# An antibody Fv against an ArsR-type protein from Acrocarpospora

The target was an HTH arsR-type domain-containing protein from Acrocarpospora, or possibly one domain of it.

Target sequence: MPRVNAAPKQSPLEKSQEAQYISIFRALSEPLRLEILSLFDDEGRCACTHLEERLPISKSTISYHIKILYEAGLINIRKEGRFYHYDLRTDVFDYFVPDLLERVRGERSTRV

Starting Fv, numbered sequentially along each chain: VH: EVQLVESGGGLVQPGGSLRLSCAASGFSIKFAVIHWVRQAPGKGLEWVARIQPFLGATRYADSVKGRFTISADTSKNTAYLQMNSLRAEDTAVYYCSREEPPAPAYFAVWGQGTLVTVSS VL: DIQMTQSPSSLSASVGDRVTITCRASQDIDYYLAWYQQKPGKAPKLLIYSADTLQSGVPSRFSGSRSGTDFTLTISSLQPEDFATYYCQQGYSKSITFGQGTKVEIK

Computed backbone of the complex, before any changes:
């Protein structure tokens, strides 16, 4: 089975990692993008139509925010016919912002 | 060029404490992820702890949770493992290692290790 | 914790032999598997990461593969410097685990 999140291999350069942190934090510094991330399912997947149904914003506004998440390396984009699907890059989240996805998607598997 | 050097190992009695250092050179630990991995004499490898210094995020193996503390001082480019309430089963060579980004956790950079012996 | 079961625990082989070491995960770990070589008194050396990707500087006689939760390290033609202990390691869970090791000895 191919990997769910195919991350590009990065050279372990200090400056490239600092730039990646900056890009990620800029992408996360928007309440709507945090809400978009919270709508991904437990397998790290989200359909574009699901976002359109759940968010009181236009398709073009969704596309704008998706582009920012994609360019920061936080999601992958798949096209199935005319429909778009998004996949979380959980390897990127776990390295750069550990535990963030659990906090954003709500605690549902931990004890109360 | 890239190096990790452990120090601080030695002989200690059960119940005692010891602090290990992992000095990094050729890269900054500020944006890295550092681990401790140990190996008891004649035995296999056992993961101990992980720190991401930039956010201060830490993880511990169950066998050491509550007794060991991983930390980092980015101004000294050094990670630490504070080991308290030491037991005979903590006797091992302790390695520090660097996790490679952003792939699944794997370690291309290792120190040479420092021996900790816990014995009466 | 994800248990990593390596087999065999040891083997004897001659220079030139094809050597296969297997590692089984107790649950699905995707491709989050690495292989290390360790010689006495030395730190582990990374050979393979992401199940099948050869680390820079590692000879091409080393290869890795995956079938479900079974992972294989293959040395196509054993060389004198390959007598060592080999470990697999999963990086899927927050609690990293290693296999118990496979010692490859000269016959």
């Amino acid at each position: 089975m191919p990997r769910v999140n195919a991350a590009p291999k990065q050279s372990p350069l200090e400056k490239s990692q600092e730039a990646q942190y900056i890009s990620i934090f800029r992408a996360l510094s928007e309440p709507l993008r945090l809400e978009i991330l919270s709508l991904f399912d437990d397998e790290g997947r989200c359909a574009c139509t699901h976002l359109e149904e759940r968010l009181p914003i236009s398709k073009s506004t969704i596309s704008y925010h998706i582009k920012i998440l994609y360019e920061a390396g936080l999601i992958n984009i798949r096209k199935e016919g005319r429909f778009y699907h998004y996949d979380l890059r959980t390897d990127v989240f776990d390295y750069f912002v550990p535990d963030l996805l659990e906090r954003v998607r709500g605690e549902r598997s931990t004890r109360v | 060029e890239v190096q990790l050097v452990e120090s601080g190992g030695g002989l200690v009695q059960p119940g005692g404490s010891l602090r290990l250092s992992c000095a990094a050179s050729g890269f900054s630990i500020k944006f890295a992820v550092i681990h401790w991995v140990r190996q008891a004499p004649g035995k296999g490898l056992e993961w101990v702890a992980r720190i991401q210094p930039f956010l201060g995020a830490t993880r511990y193996a169950d066998s050491v949770k509550g007794r060991f503390t991983i930390s980092a001082d980015t101004s000294k480019n050094t990670a630490y493992l504070q080991m308290n309430s030491l037991r005979a089963e903590d006797t091992a060579v302790y390695y520090c290692s660097r996790e490679e980004p952003p792939a699944p956790a794997y370690f291309a950079v290792w120190g040479q290790g420092t021996l900790v012996t816990v014995s009466s | 914790d994800i248990q990593m079961t390596q087999s065999p625990s040891s083997l004897s082989a001659s220079v030139g032999d094809r050597v296969t070491i297997t590692c089984r995960a107790s649950q699905d770990i995707d491709y989050y598997l690495a292989w290390y070589q360790q010689k006495p008194g030395k730190a582990p050396k990374l050979l393979i990461y992401s199940a099948d990707t050869l680390q820079s500087g590692v000879p091409s006689r080393f290869s890795g593969s995956r079938s479900g939760t079974d992972f294989t390290l293959t040395i196509s033609s054993l060389q004198p410097e390959d007598f060592a202990t080999y470990y697999c390691q999963q990086g899927y869970s927050k609690s990293i685990t290693f296999g118990q090791g496979t010692k490859v000895e000269i016959k």

None of these binders was made or tested; all structures and binding effects are predictions.

## The heavy-chain loops and their light-chain neighbors

With H:Phe31Leu/H:Arg59Tyr/H:Pro102Trp, the first candidate likely ranked far below the starting design, our initial reference. (H: and L: mark the binder's heavy and light chains; unprefixed residues are the target's.) H:Phe31 had packed against Gln17, Glu18 and Tyr21, H:Arg59 had formed a salt bridge with Asp94, and H:Pro102 had rested on Val92. No reliable pose emerged, so we can only suspect the lost charge or the bulky tryptophan.

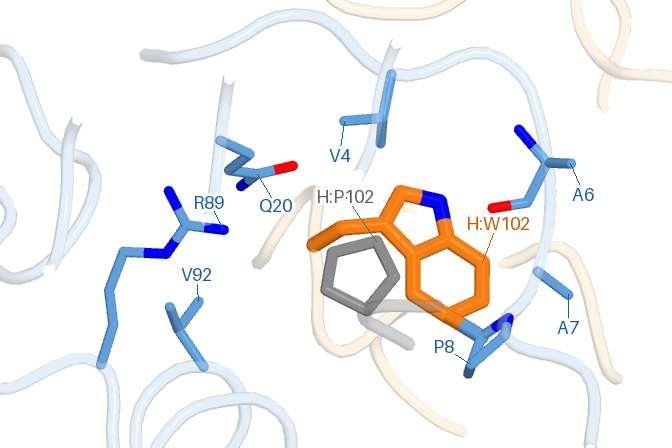
H:Pro102Trp near Arg89 and Val92, with the old side chain gray, the new one orange and target residues blue. Throughout, dashed lines are the polar contacts of just the one model drawn; the description keeps to bonds found in a majority of the models.

Introducing H:Leu55Tyr/H:Glu100Leu/H:Pro102Tyr/H:Pro104Gln sharply decreased predicted affinity. H:Leu55 had lain against Val97, while H:Glu100 and H:Pro104 only grazed the target. The complex could not be modelled with confidence. Replacing two prolines may have loosened CDR-H3, and again a large aromatic stood at H:102.

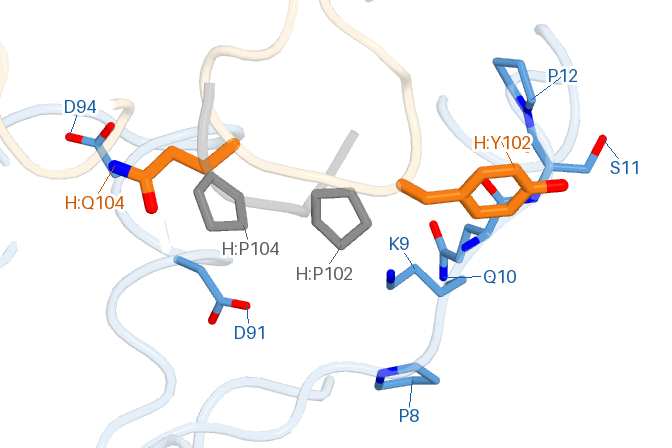
H:Pro102Tyr/H:Pro104Gln overlaid on the reference pose, near Pro8 through Pro12, Asp91 and Asp94.

In the model, H:Arg59Asp/L:Asp30Ser/L:Tyr31Asp/L:Tyr49Phe strongly disfavored binding, leaving no dependable pose. Consider the charges: an aspartate at H:59 would face Asp94, plausibly turning attraction into repulsion. But L:Tyr31, which had packed against Arg3, was replaced too, so the blame cannot be assigned.

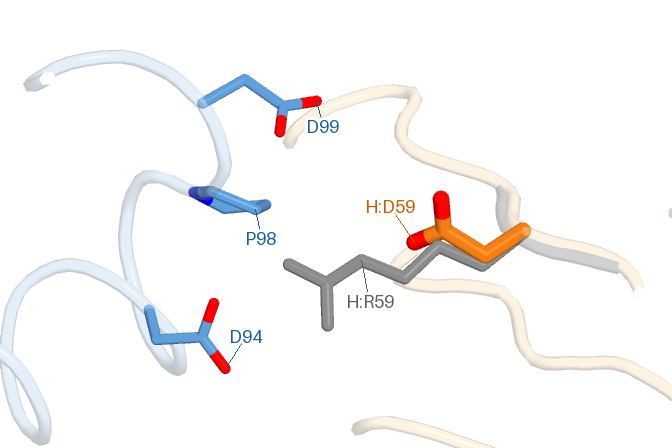
H:Arg59Asp overlaid on the reference pose, beside Asp94, Pro98 and Asp99.

With H:Phe31Arg/L:Tyr31Met/L:Ser50Glu in place, predicted binding fell steeply. Both light-chain positions had been near Arg3, and the candidate's placement was uncertain. Arginine might seem a partner for Glu18, but it may be a poor replacement for a hydrophobic group lying against Tyr21.

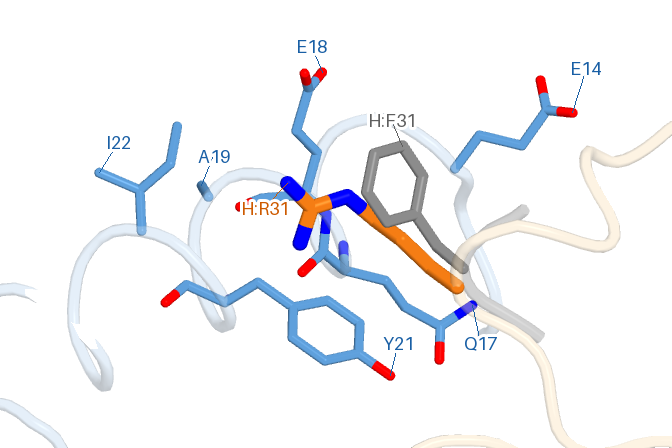
H:Phe31Arg overlaid on the reference pose, among Glu14, Gln17, Glu18 and Tyr21.

The set H:Phe31Leu/H:Ala32Asp/H:Pro104Gly was predicted to outperform the reference, and took its place. H:Leu31 kept the phenylalanine's contacts, so that substitution alone probably had not sunk the first candidate. H:Asp32 hydrogen-bonded to Gln17, which alanine's methyl group cannot do. In CDR-H3, H:Gly104 made a backbone hydrogen bond to Asp91; glycine offers the amide hydrogen that proline lacks.

The pose shifted as well. H:Pro101 left Gln17 and Tyr95, while H:Pro102 gained packing against Asp91 and Tyr95 and a backbone hydrogen bond to Arg89. The credit belongs to the whole set.

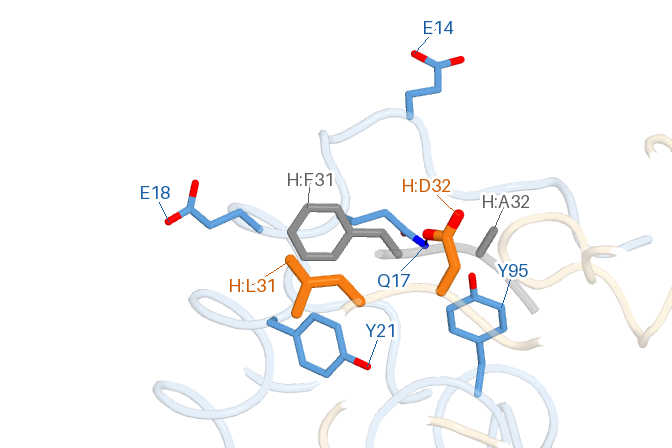
H:Phe31Leu/H:Ala32Asp with Glu14, Gln17, Glu18, Tyr21 and Tyr95.

## The light chain and the edges of the site

The H:Gly104Ala/L:Asp30Asn/L:Tyr49Gly/L:Tyr92Gly variant was expected to keep roughly the reference's affinity, and was not carried forward. None of these light-chain positions held a steady contact before or after. The pose moved, losing the bonds from H:104 to Asp91 and from H:Pro102 to Arg89, while H:Val33 and H:Ala103 made new contacts with Tyr95. Gains and losses may have cancelled.

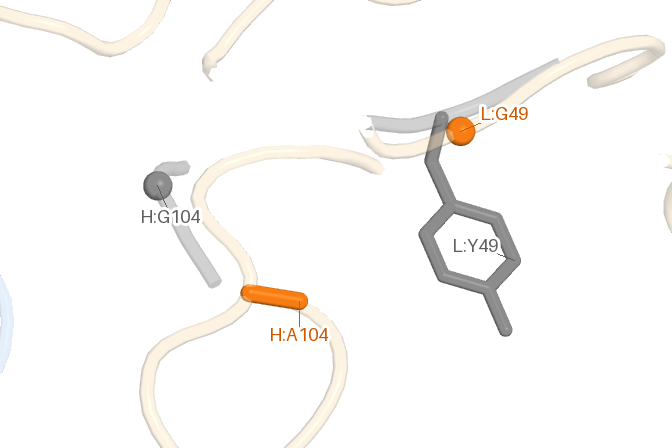
H:Gly104Ala/L:Tyr49Gly, with the old binder overlaid on the new pose and no target residue near enough to draw.

With H:Val33Glu/L:Tyr31Glu/L:Tyr92Trp, the binder likely ranked far below the reference, and no convincing pose was found. Of these positions, only H:Val33 had been in steady contact, against Tyr95. Pressing a carboxylate onto that ring could be costly, because it would have to shed water without gaining a charged partner.

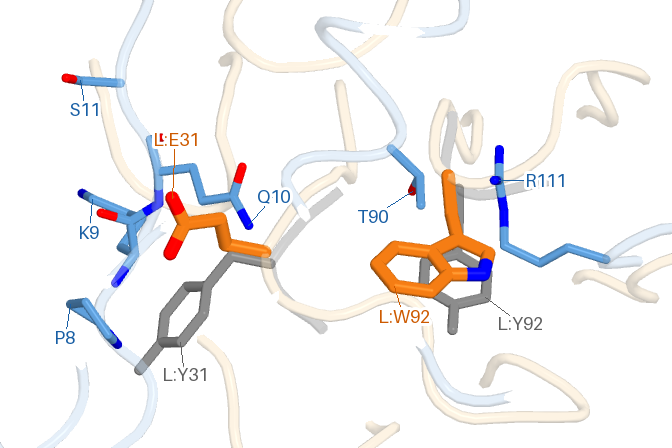
L:Tyr31Glu/L:Tyr92Trp overlaid on the reference pose, near Pro8 through Ser11, Thr90 and Arg111.

Introducing L:Asp52Glu/L:Ser93Pro increased predicted affinity, and this candidate became the reference. The serine in CDR-L3 had made no lasting contact, but L:Pro93 packed against Thr90, Asp91 and Asp94 on a target helix. Its ring may both supply surface and steady the loop. Since the shifted pose gave up the L:Asp52 salt bridge to Lys9 and the H:Pro102 bond to Arg89, the proline is the likelier contributor, though it was not tried alone.

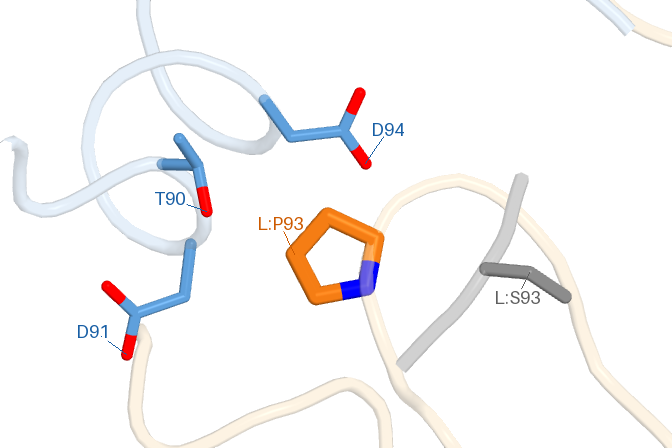
L:Ser93Pro beside Thr90, Asp91 and Asp94, with the old binder overlaid on the new pose.

## Around Gln17 and Asp91

The pair H:Leu31Val/H:Glu100Met was computed to disfavor binding strongly, with no trustworthy pose. Valine is shorter than leucine and may not span Gln17, Glu18 and Tyr21. H:Glu100 merely brushed Tyr95, so any role it played is not evident from its contacts.

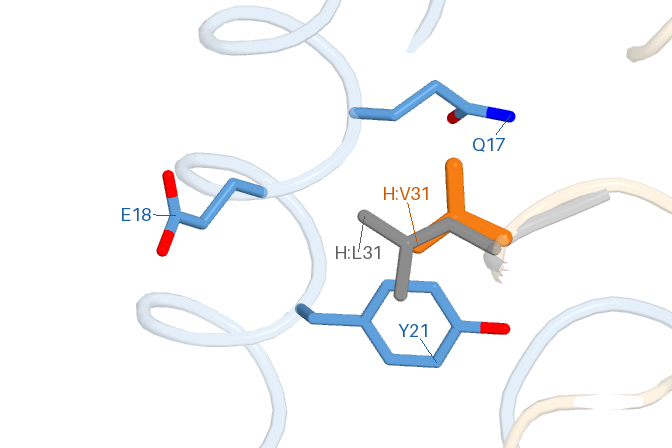
H:Leu31Val overlaid on the reference pose, facing Gln17, Glu18 and Tyr21.

With H:Ala103Met/L:Asp30Tyr/L:Tyr32Ser/L:Pro93Thr in place, modelled binding dropped a long way. Here we can see what disappeared. L:Tyr32 had packed against Asp91 and hydrogen-bonded to it, whereas the small serine made no steady contact. L:Thr93 lost the proline's packing, and L:30 traded a salt bridge with Arg3 for contact with Met1. H:Met103, like alanine, only skimmed Asp91. Together, these changes suggest that the light chain's hold on that helix mattered.

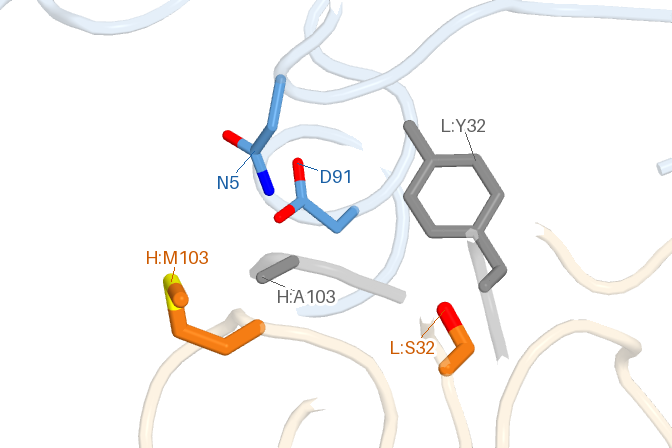
H:Ala103Met/L:Tyr32Ser with Asn5 and Asp91.

The set H:Glu100Asp/H:Gly104Ala/L:Asp30Gly was predicted to underperform the reference by a wide margin, and its pose was unresolved. Glycine could not keep the L:Asp30 salt bridge to Arg3. Both heavy-chain positions barely reached the target in this reference, and H:Gly104Ala had been tolerated in other company, so the contacts explain little.

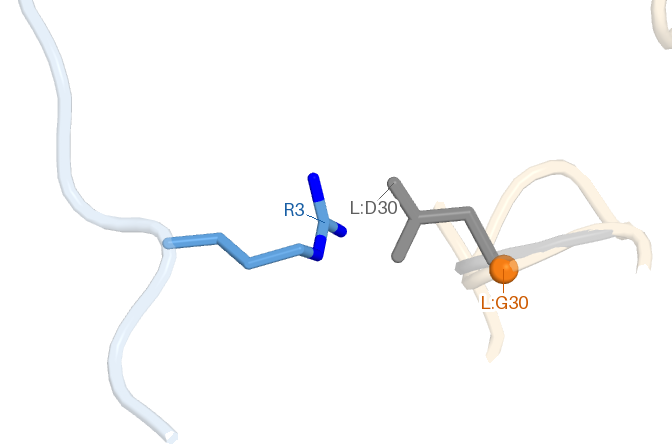
L:Asp30Gly overlaid on the reference pose, next to Arg3.

## From Tyr21 to Glu102

The H:Leu31Phe/H:Gln52Asn/L:Tyr31Asp/L:Ser95Arg variant was expected to lose much of its affinity. In CDR-H2, H:Gln52 had hydrogen-bonded to Tyr21 and the backbone of Tyr95 and Phe96, and packed against Pro98. Asparagine, one methylene shorter, kept Tyr21 and Tyr95 but lost Phe96 and Pro98. H:Leu55 also slid off Val97 toward Tyr21 and Pro98, and L:Pro93 lost Asp91. H:Phe31 retained leucine's partners and neither new light-chain residue engaged the target, making the shortened amide the leading suspect.

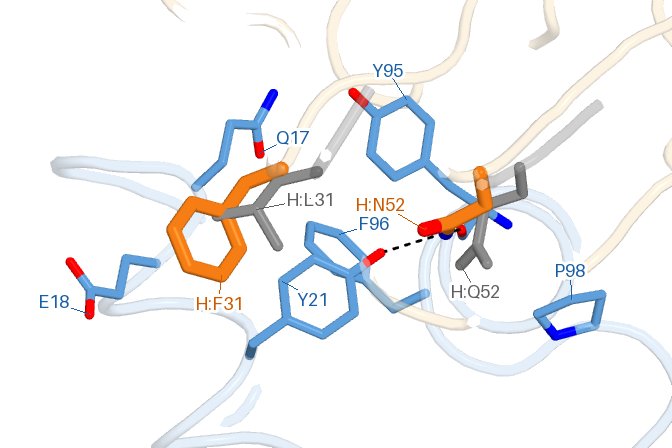
H:Leu31Phe/H:Gln52Asn with Gln17, Glu18, Tyr21, Tyr95, Phe96 and Pro98.

With H:Gly104Gln/L:Lys94Arg, the binder likely stood far beneath the reference. L:Lys94 had formed salt bridges with Asp99 and Glu102; arginine, despite its matching charge, made no stable contact. H:Gln104 only grazed Arg89 and Asp91, while H:Pro102 came away from Asp91 and Val92, and L:Pro93 from Asp94. Either larger side chain could have disturbed the fit.

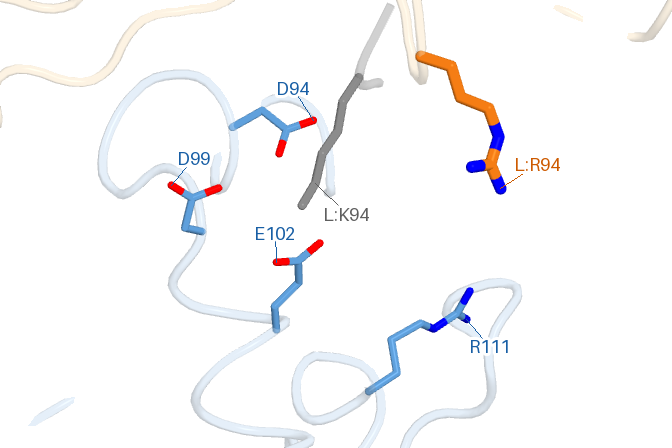
L:Lys94Arg with Asp94, Asp99, Glu102 and Arg111.

Introducing H:Asp32Asn/H:Glu100Leu greatly lowered computed affinity. H:Asn32 lost the hydrogen bond to Gln17, perhaps because an amide is a weaker acceptor than a carboxylate, and H:Leu100 found no steady partner. H:Pro101 picked up Gln17, but H:Leu31 lost it, and H:Pro102 withdrew from Asp91 and Tyr95. Notice that H:Glu100 had now been replaced in several candidates, all predicted to be much weaker. It might support the loop's shape, although it never changed alone.

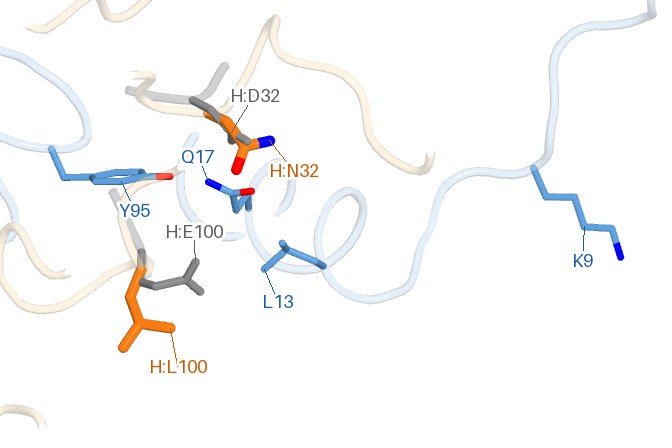
H:Asp32Asn/H:Glu100Leu with Lys9, Leu13, Gln17 and Tyr95.

## The helix carrying Asp91, Asp94 and Tyr95

The combination H:Leu31Phe/H:Arg50Leu/H:Ala57Leu/H:Pro101Val heavily disfavored binding in the prediction, and no pose was well defined. H:Arg50 had held Asp94 through both a salt bridge and a hydrogen bond to its backbone, neither of which a leucine side chain can provide. H:Ala57 had sat against Pro98, where extra bulk may not fit.

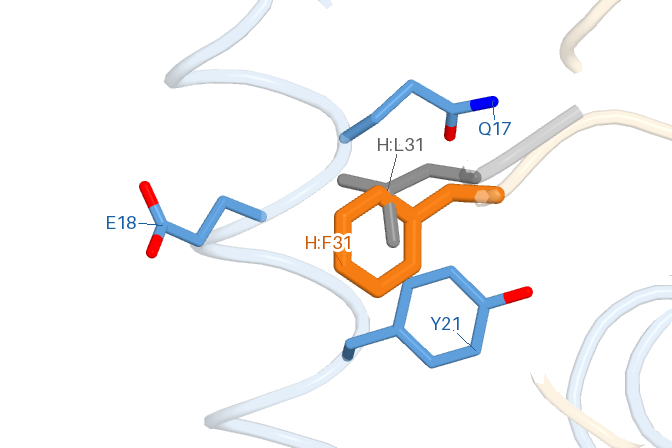
H:Leu31Phe overlaid on the reference pose, against Gln17, Glu18 and Tyr21.

With H:Glu99Gln/H:Ala103Pro/L:Tyr32Phe/L:Glu52Asp in place, predicted binding rose, giving a new reference. H:Gln99 packed against Tyr95 as glutamate had, and H:Pro103 lightly touched Arg89 and Asp91. L:Phe32 still packed against Asp91 without tyrosine's hydrogen bond, suggesting that the ring mattered more than the hydroxyl. L:52 returned to aspartate with no steady contact. These contacts do not explain the gain; removing a negative charge near an acidic helix, or stiffening CDR-H3, might.

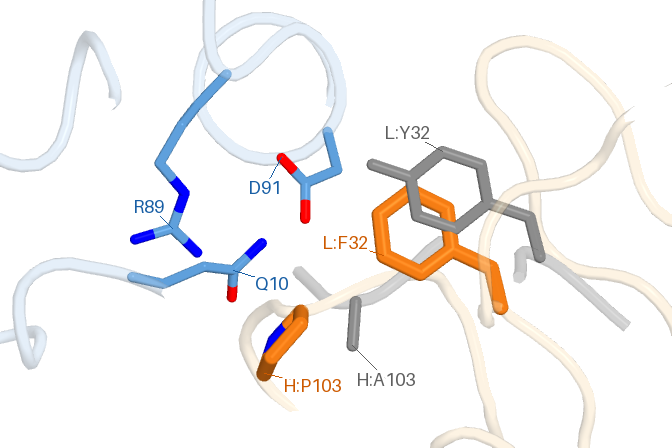
L:Tyr32Phe/H:Ala103Pro with Gln10, Arg89 and Asp91.

The set H:Arg50His/H:Leu55Arg/L:Phe32Leu/L:Pro93Thr was predicted to fall far short of the reference and could not be placed reliably. Histidine is shorter than arginine and mostly neutral, an unlikely partner for Asp94. H:Arg55 would bring charge to hydrophobic Val97, and the light chain gave up both rings that had packed against Asp91. Any of these could have contributed.

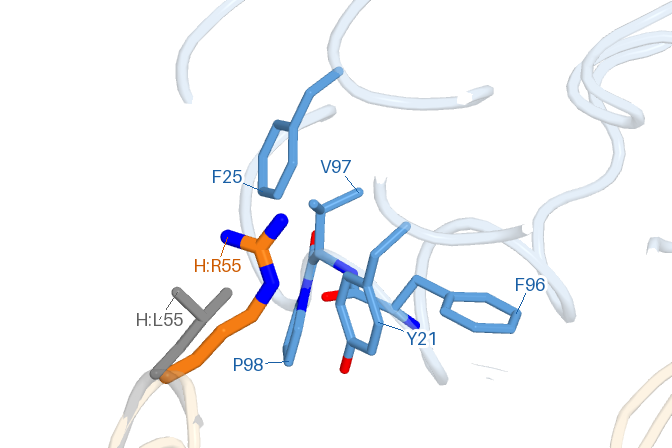
H:Leu55Arg overlaid on the reference pose, among Tyr21, Phe25, Phe96, Val97 and Pro98.

## The interface as a whole

The best design carried H:Phe31Leu/H:Ala32Asp/H:Glu99Gln/H:Ala103Pro/H:Pro104Gly/L:Tyr32Phe/L:Ser93Pro. It was predicted to bind far better than the starting Fv, with a confidently modelled interface.

Its sequence: VH: EVQLVESGGGLVQPGGSLRLSCAASGFSIKLDVIHWVRQAPGKGLEWVARIQPFLGATRYADSVKGRFTISADTSKNTAYLQMNSLRAEDTAVYYCSRQEPPPGAYFAVWGQGTLVTVSS VL: DIQMTQSPSSLSASVGDRVTITCRASQDIDYFLAWYQQKPGKAPKLLIYSADTLQSGVPSRFSGSRSGTDFTLTISSLQPEDFATYYCQQGYPKSITFGQGTKVEIK

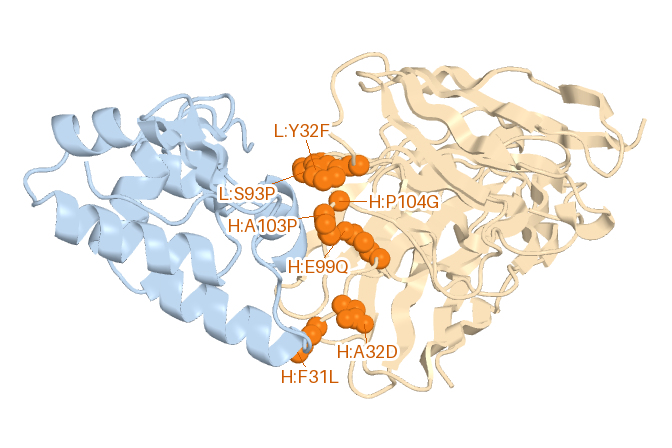
The whole final complex, with the target pale blue, the binder pale orange and side chains that differ from the start as orange spheres.

So what does this target want? Because substitutions always came in groups, preferences at single positions remain inferences. Along the helix bearing Gln17, Tyr21 and Phe25, the predictions favor leucine at H:31, an aspartate acceptor at H:32 and the unchanged aromatic H:Phe54. Glutamine at H:52 has the reach to link Tyr21 with the backbone of Tyr95 and Phe96.

Around Tyr95, Val97 and Pro98, they favor uncharged packing from H:Val33, H:Gln99, H:Leu55 and H:Ala57. The acidic residues call for positive partners: H:Arg50 and H:Arg59 for Asp94, and L:Lys94 for Glu102. Near Asp91, the predictions favor rings at L:Phe32, L:Pro93 and H:Pro102, the last also touching Leu13, Val92, Tyr95 and Phe96. H:Gly104 adds a backbone hydrogen bond, though alanine was tolerated there once.

The predictions argue against removing those positive charges, placing charge on the hydrophobic contacts, putting large aromatics at H:102, or shortening H:Leu31 or H:Gln52. They also counsel caution with H:Glu100 and L:Tyr31, whose replacement always accompanied a large predicted loss, even though neither held a steady contact in the best design.